The target is an HTH MarR-type domain-containing protein, from a family of helix-turn-helix transcriptional regulators.

Target sequence: MSYVTPLFLDLVRVETRLYNALSTHLRTEHGVTLGQFEFLEIIDRVADCRVLDIAREVAITVGAVSKAVDRLVTAGWCVRVAHPQDRRSSVLRLTPAGESVLASSRPTLEKELAALTTPIPAADLKRLATTLATLRTALEAADRGQPG

The binder is an antibody Fv, numbered sequentially along each chain rather than by an antibody convention.

Starting design: VH: DVQLQESGPSLVKPSQTLSLTCSVTGDLKKSEVLSWIRKFPGNRLEYMGYVIDVENAFYNPSLKSRISITRDTSKNQYYLDLNSVTTEDTATYYCANGKLDYWGQGTLVTVSA VL: DIVLTQSPATLSVTPGNSVSLSCRASQSVFSNLHWYQQKSHESPRLLIKYAKTLESGIPSRFSGSGSGTDFTLSINSVETEDFGMYFCQQGITQLFTFGGGTKLEIK

The two are predicted to dock like this:
């Protein structure tokens, strides 16, 4: 398995470069970072979304998620509301402005990803997507890579 | 799809509180955020604010000391209260969802002695 | 507050001709700019969302363009049913604001 270490290092470098390019483009065109987009997307998709739900999906600490959510609240994109069944916890909801920035940003993200991946044949991208999904699922099922 | 309908008085005296109700039927998920908008004579539109659930509302700063937007989830109704009205509050009042793609038919409220 | 300035205030056109309506924002709203039509005694009707996306059921003679601070609504070959008020609206901040409107009327 001598190729696995170089594979991992390339994955890290690819992720970093894609992240930087996407985040710059989203900030320029929509005033939102890629990290903010990811959190807004999870809040929109997950019913009764809590900070813990984001932390599980992104595999970062609850504290880090909570700080990032506070910045979304300050931006006017998100609010914390009392959980209907457990008033000691809170649910995250998008504001109308948060819904708008998420909806306008999604097509830009998709277009820029298509542009950045153009050098790779579509068949190879599909195989890569399948392989990455298999690895992600295995890591999640084994509960590996928990933050701190 | 969701249906929104405004109801309330068409005439209010200066210094009183204007109170309107927005009744919601149909796809209630599309009305979880409810907005109020008004149109003045002369066709100027003003966003008044929204409510998300019982405890979270946003109000236009120009109205902040006078406005309250609330909801009653058991009745699928939303309420606008505007205190201390003047003739300058004469307008057609609309409720709409958060994205402003579903609007009520509007109700004209005249403030006059 | 983000101020939206629409021009012209009134636009007279003969049916069959094409027109363009302008909306300028006091600061960048990126692509978060929407267009509404309002006819007499009706509620506003969403035409274009996010600067250029046509709302479902809206005729293809309507189109939107622009980003940042300068936006245009175009109507190719105006029909008699198109006369009325047109408003732009920004949704980038919690305080949504509307333009002052353009009245499209028969020449």
């Amino acid at each position: 398995m001598s190729y696995v270490t170089p594979l991992f290092l390339d994955l890290v470098r690819v992720e970093t470069r894609l992240y930087n390019a996407l985040s710059t483009h989203l900030r320029t065109e929509h005033g939102v970072t890629l990290g903010q987009f990811e959190f807004l997307e999870i809040i929109d998709r997950v019913a009764d979304c809590r900070v813990l739900d984001i932390a599980r999906e992104v595999a970062i600490t609850v504290g880090a998620v909570s700080k990032a959510v506070d910045r979304l609240v300050t931006a006017g994109w998100c609010v914390r509301v009392a959980h209907p069944q457990d008033r000691r916890s809170s649910v995250l909801r998008l504001t109308p402005a948060g819904e708008s920035v998420l909806a306008s940003s999604r097509p830009t993200l998709e277009k820029e990803l298509a542009a950045l991946t153009t050098p790779i044949p579509a068949a190879d991208l599909k195989r890569l997507a399948t392989t990455l999904a298999t690895l992600r699922t295995a890591l999640e099922a084994a509960d590996r890579g928990q933050p701190g | 799809d969701v249906q929104l309908q405004e109801s309330g008085p068409s005439l209010v005296k200066p210094s009183q509180t204007l109170s309107l109700t927005c009744s919601v039927t149909g796809d209630l998920k599309k009305s979880e955020v409810l907005s109020w908008i008004r149109k003045f004579p002369g066709n100027r539109l003003e966003y008044m604010g929204y409510v998300i659930d019982v405890e979270n509302a946003f109000y236009n700063p120009s109205l902040k000391s006078r406005i309250s937007i609330t909801r009653d989830t058991s009745k699928n109704q939303y309420y606008l209260d505007l205190n201390s009205v003047t003739t300058e509050d004469t307008a057609t009042y609309y409720c709409a969802n958060g994205k402003l793609d579903y609007w009520g038919q509007g109700t004209l409220v005249t403030v006059s002695a | 507050d983000i101020v939206l300035t629409q021009s012209p205030a009134t636009l007279s056109v003969t049916p069959g001709n094409s027109v363009s309506l302008s909306c300028r924002a006091s600061q960048s709203v990126f692509s978060n700019l929407h267009w509404y039509q309002q006819k007499s005694h009706e509620s506003p009707r969403l035409l274009i969302k996010y600067a250029k996306t046509l709302e479902s059921g809206i005729p293809s003679r309507f189109s939107g363009s622009g980003s940042g601070t300068d936006f245009t609504l175009s109507i190719n070959s105006v029909e008699t049913e198109d006369f009325g008020m047109y408003f732009c609206q920004q949704g980038i901040t919690q305080l949504f604001t509307f333009g002052g409107g353009t009245k499209l009327e028969i020449k």

The site brings together a helix end at target T28 to G31, a loop and strands around G76 to V81 and R93 to T95, and the helix from P96 to S104. The heavy chain lies over the strands, the light chain covers the helices, and they meet at target P96. All structures here, and the direction of every binding change, are computed predictions that no measurement has confirmed. Each step makes a replacement in the working design, the best so far, and is compared with it.

## Step 1: heavy-chain V33I

Heavy-chain V33I is predicted to be neutral and is not kept. This CDR-H1 valine rests against target P96. Isoleucine also reaches target T95, but heavy-chain I52 loses its contact with that residue, so the extra carbon seems only to redistribute the packing.

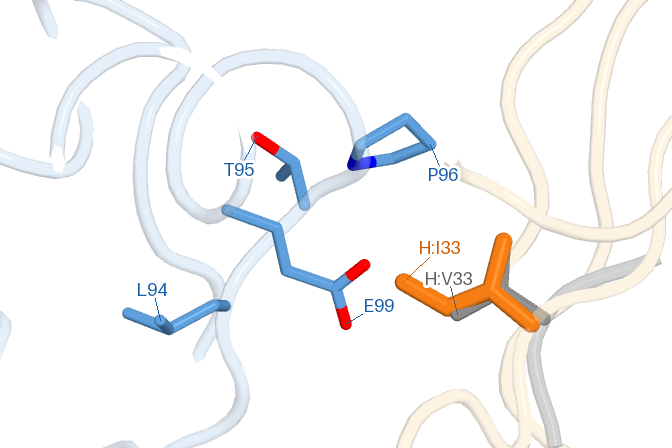
Heavy-chain V33I, with the old side chain in gray, the new one in orange, and target L94, T95, P96 and E99 in blue. Dashes in these pictures mark polar contacts in a single prediction; the text goes by what most predictions agree on, which may be fewer bonds.

## Step 2: light-chain I92M

Light-chain I92M, in CDR-L3, brings a predicted gain and enters the working design. Isoleucine only grazes target H30, W77 and A97. With methionine, the backbone hydrogen-bonds to target W77 and the side chain settles against V101. A flexible, unbranched side chain probably fits this space better than one branched close to the backbone.

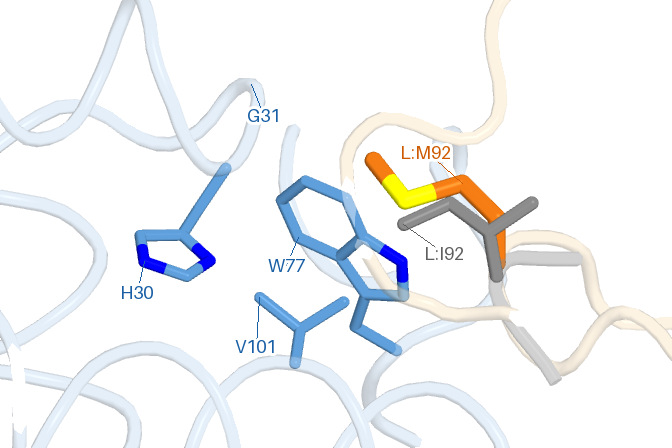
Light-chain I92M with target H30, G31, W77 and V101.

## Step 3: heavy-chain Y50K

Heavy-chain Y50K is predicted to be strongly deleterious, so tyrosine stays. Its ring, in CDR-H2, lies against target T95 and P96. The lysine variant cannot be placed reliably on the target, leaving its contacts unknown. A thin, charged side chain is plausibly a poor substitute for an aromatic face against proline.

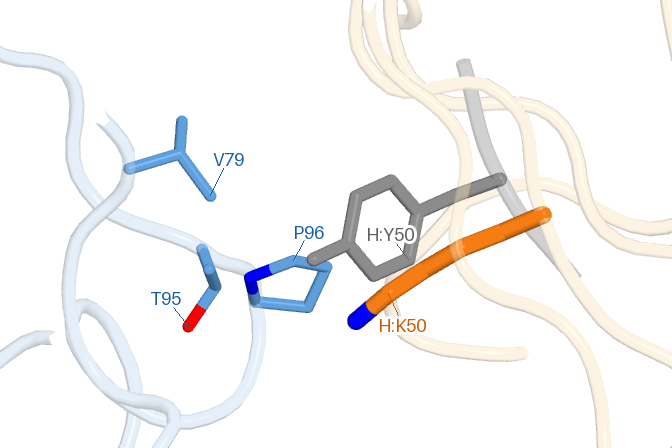
Heavy-chain Y50K with target V79, T95 and P96.

## Step 4: heavy-chain V33M

Predicted affinity falls with heavy-chain V33M, and valine is retained. Methionine extends beyond target P96 to touch T95 and E99, so the contacts alone do not explain the loss. Taken with isoleucine, it suggests that extra reach here earns nothing.

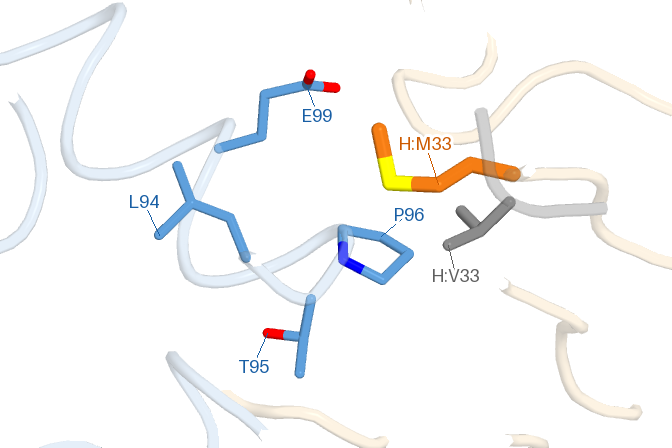
Heavy-chain V33M beside target L94, T95, P96 and E99.

## Step 5: light-chain F30Y

Light-chain F30Y, in CDR-L1, ranks level with the working design and is set aside. Both rings lie across target T28, E29, H30 and G31. The added hydroxyl finds no hydrogen-bond partner on the target, so the shared ring appears to do the work.

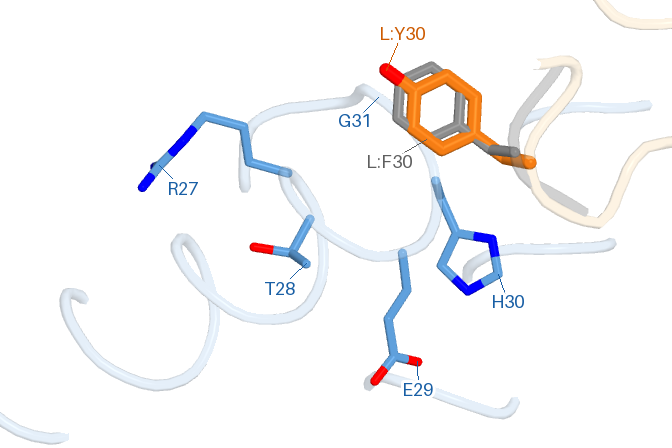
Light-chain F30Y with target R27 through G31.

## Step 6: light-chain F30H

The predicted effect of light-chain F30H is negative, and phenylalanine remains. Histidine still touches target E29, H30 and G31, and exchanges packing on T28 for a hydrogen bond to its backbone. However, light-chain M92 loses its hold on target W77 and V101. The smaller, polar ring may shift the neighbouring loop at a cost the new bond cannot repay.

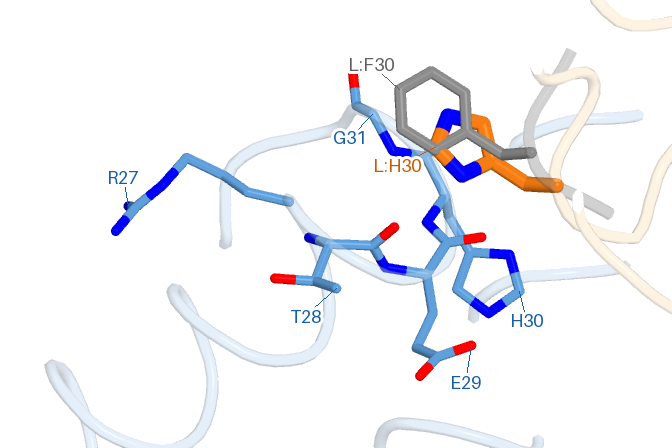
Light-chain F30H beside target R27 through G31.

## Step 7: light-chain M92L

Light-chain M92L ranks worse and is dropped. The backbone hydrogen bond to target W77 survives, but the contact with V101 goes. Leucine, like the original isoleucine, is hydrophobic but branched and shorter than methionine, which suggests that reach matters here.

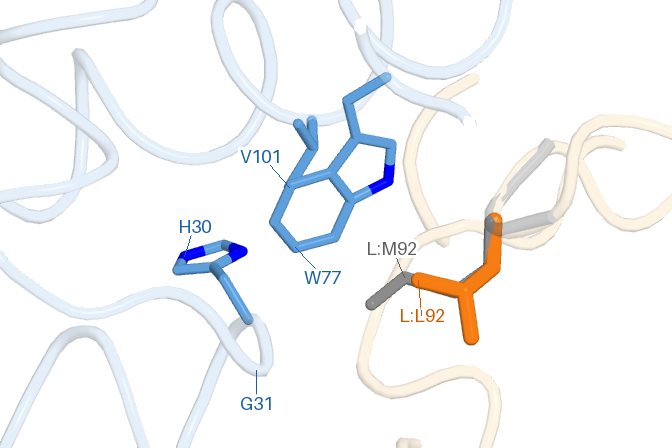
Light-chain M92L with target H30, G31, W77 and V101.

## Step 8: light-chain Y50D

Light-chain Y50D, in CDR-L2, leaves predicted affinity about the same and is not adopted. Tyrosine spans target S100, A103 and S104, whereas aspartate touches only S104. Elsewhere, light-chain F30 loses target T28, while light-chain S31 gains hydrogen bonding to the backbone of target E29 and light-chain M92 meets target G31. These gains and losses may cancel.

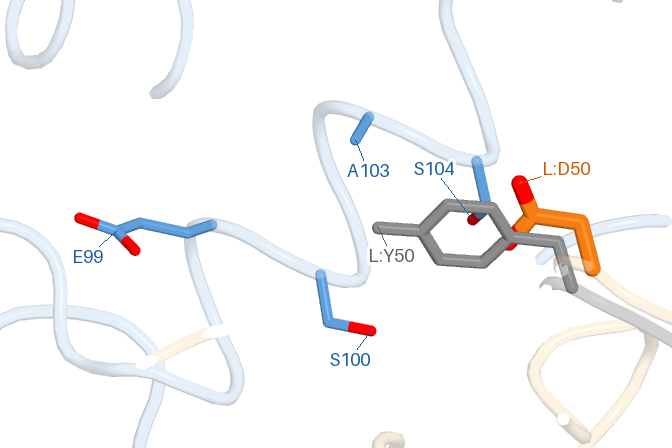
Light-chain Y50D with target E99, S100, A103 and S104.

## Step 9: light-chain F30T

A large predicted loss follows light-chain F30T, which is discarded. Of the target stretch from T28 to G31 that phenylalanine covers, threonine reaches only H30. Light-chain S31 loses a hydrogen bond to target H30, and light-chain M92 parts from target W77 and V101.

New contacts form between heavy-chain N56 and target V79 and the R80 backbone, and between light-chain N32 and target S104. The binder seems to resettle without making up for the missing ring.

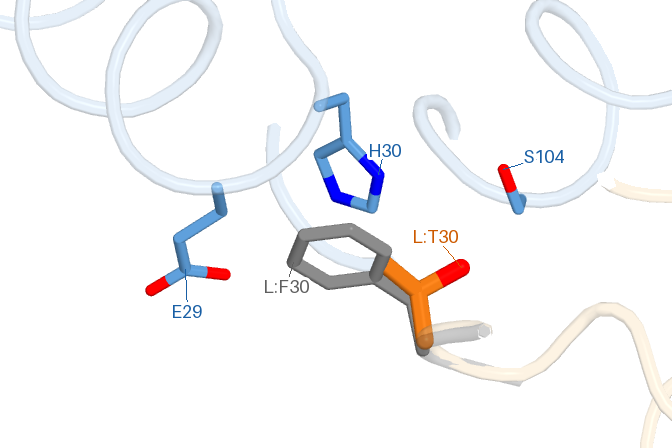
Light-chain F30T, with the old binder laid onto the new pose, near target E29, H30 and S104.

## Step 10: light-chain G91S

Predicted affinity rises sharply with light-chain G91S, which joins M92 in the working design. This CDR-L3 glycine only brushes target A97 and S100. Serine hydrogen-bonds to target S100, and light-chain N32 gains a hydrogen bond to target S104. A small hydroxyl suits this serine-bearing helix face, and replacing glycine may also steady the loop.

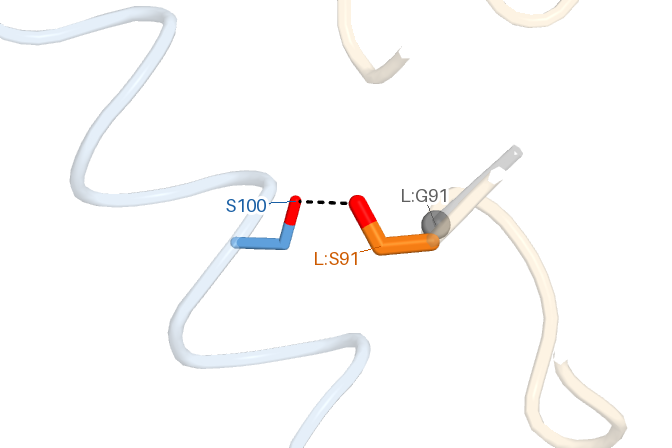
Light-chain G91S with target S100.

## Step 11: heavy-chain D101V

Heavy-chain D101V is predicted to be neutral, and aspartate stays. Neither residue at this CDR-H3 position makes lasting contact with the target, which probably explains why removing a charge matters so little.

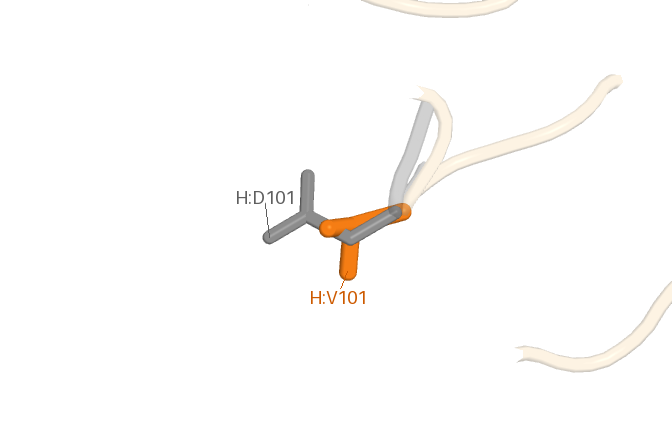
Heavy-chain D101V, with no target residue near enough to be drawn.

## Step 12: light-chain F30L

Light-chain F30L ranks far worse and is not carried forward. In the working design, phenylalanine covers target E29, H30 and G31. Leucine yields no dependable model of the complex, so contacts cannot be compared. Together with the other replacements here, it suggests that hydrophobicity is not enough without a broad, flat ring.

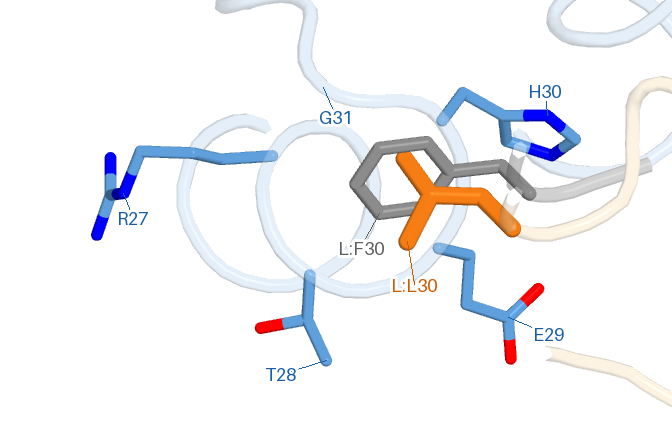
Light-chain F30L with target R27 through G31.

## Step 13: light-chain M92R

Light-chain M92R is predicted to be beneficial and becomes part of the working design. With light-chain S91 present, methionine shows only its backbone hydrogen bond to target W77. Arginine keeps that bond, lies against target W77 and V101, and hydrogen-bonds to the backbone of H30 and G31. Light-chain N32 also gains a bond to the backbone of target S100.

Arginine's long stem probably supplies the reach that leucine and isoleucine lack, while its positive tip suits the backbone carbonyls typically exposed at the end of a helix.

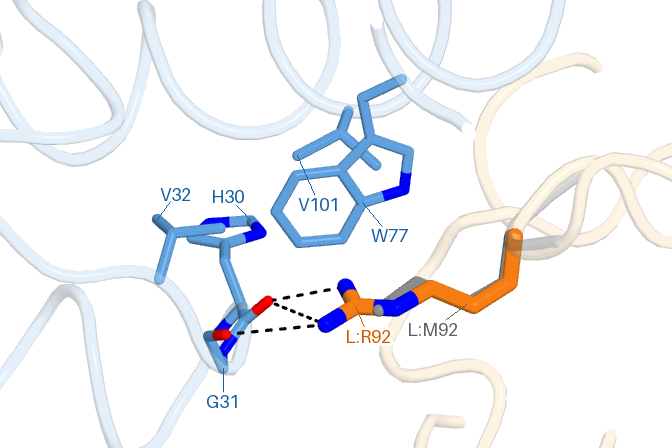
Light-chain M92R with target H30, G31, V32, W77 and V101.

## Step 14: light-chain F96L

Light-chain F96L, in CDR-L3, gives no clear predicted change, so phenylalanine is kept. The ring sits against target P96 and A97, while leucine scarcely reaches P96. This packing apparently contributes little, a reminder that a visible contact need not be an important one.

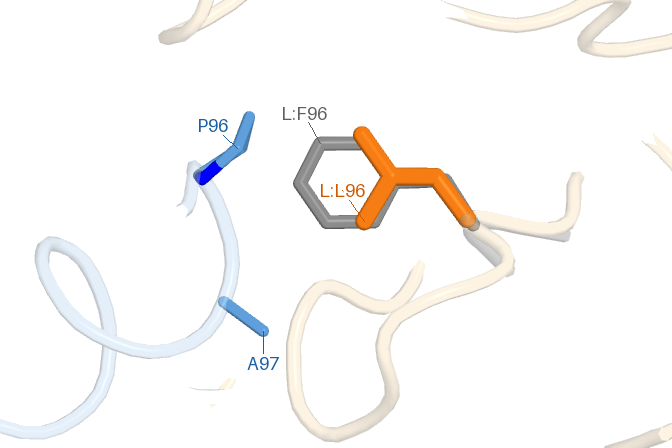
Light-chain F96L with target P96 and A97.

## Step 15: light-chain Y50F

The predicted effect of light-chain Y50F is neutral, and the working design is unchanged. Phenylalanine covers target S100, A103 and S104 just as tyrosine does. The hydroxyl looks dispensable, and the earlier aspartate result suggests that even the ring can be spared.

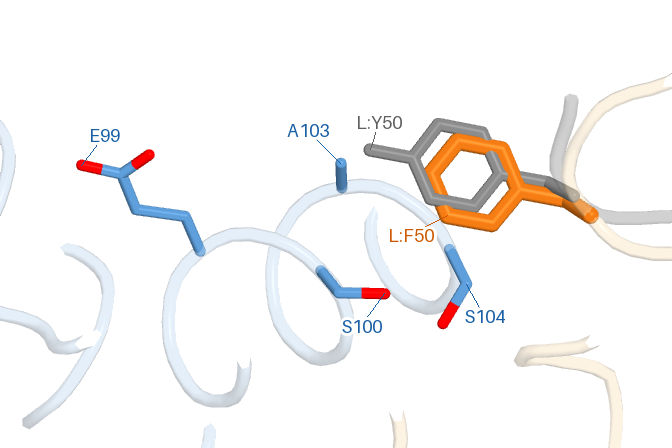
Light-chain Y50F with target E99, S100, A103 and S104.

## The resulting design

The best design overall carries light-chain G91S and I92R, the latter reached by way of methionine. It ranks far better than the start, and its interface is predicted with confidence.

Final design: VH: DVQLQESGPSLVKPSQTLSLTCSVTGDLKKSEVLSWIRKFPGNRLEYMGYVIDVENAFYNPSLKSRISITRDTSKNQYYLDLNSVTTEDTATYYCANGKLDYWGQGTLVTVSA VL: DIVLTQSPATLSVTPGNSVSLSCRASQSVFSNLHWYQQKSHESPRLLIKYAKTLESGIPSRFSGSGSGTDFTLSINSVETEDFGMYFCQQSRTQLFTFGGGTKLEIK

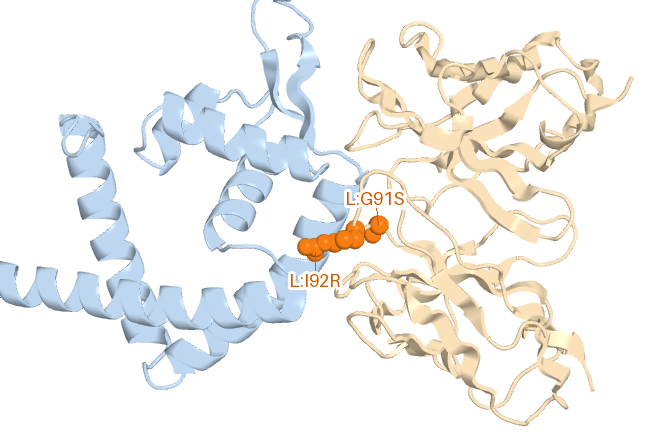
The whole final complex, with the target in pale blue, the binder in pale orange, and side chains that differ from the start as orange spheres.

## What this target wants from a binder

The predictions favor a light chain that holds both the helix end at target E29 to G31 and the helix face around S100. Light-chain position 30 calls for a large aromatic ring, either phenylalanine or tyrosine. At light-chain 91, serine does far better than glycine, and joins light-chain N32 in hydrogen bonding along the face bearing target S100 and S104. Light-chain 92 favors a long side chain, and arginine, which combines packing on target W77 and V101 with bonds to the helix-end backbone, is the best of those tried.

On the heavy chain, the predictions favor keeping Y50 against target T95 and P96, and a compact valine or isoleucine at position 33. In the final model, heavy-chain D53 and E55 form salt bridges with target R93 and R87 respectively, and heavy-chain I52 and N56 rest on the target's strands, but no step tests their importance.

Light-chain 50 and 96 and heavy-chain 101 tolerate the replacements tried, with no predicted gain. The predictions argue against histidine and especially threonine or leucine at light-chain 30, leucine or isoleucine at light-chain 92, lysine at heavy-chain 50, and methionine at heavy-chain 33. Overall, they favor preserving the rings at light-chain 30 and heavy-chain 50 while adding well-placed hydrogen bonds from CDR-L3.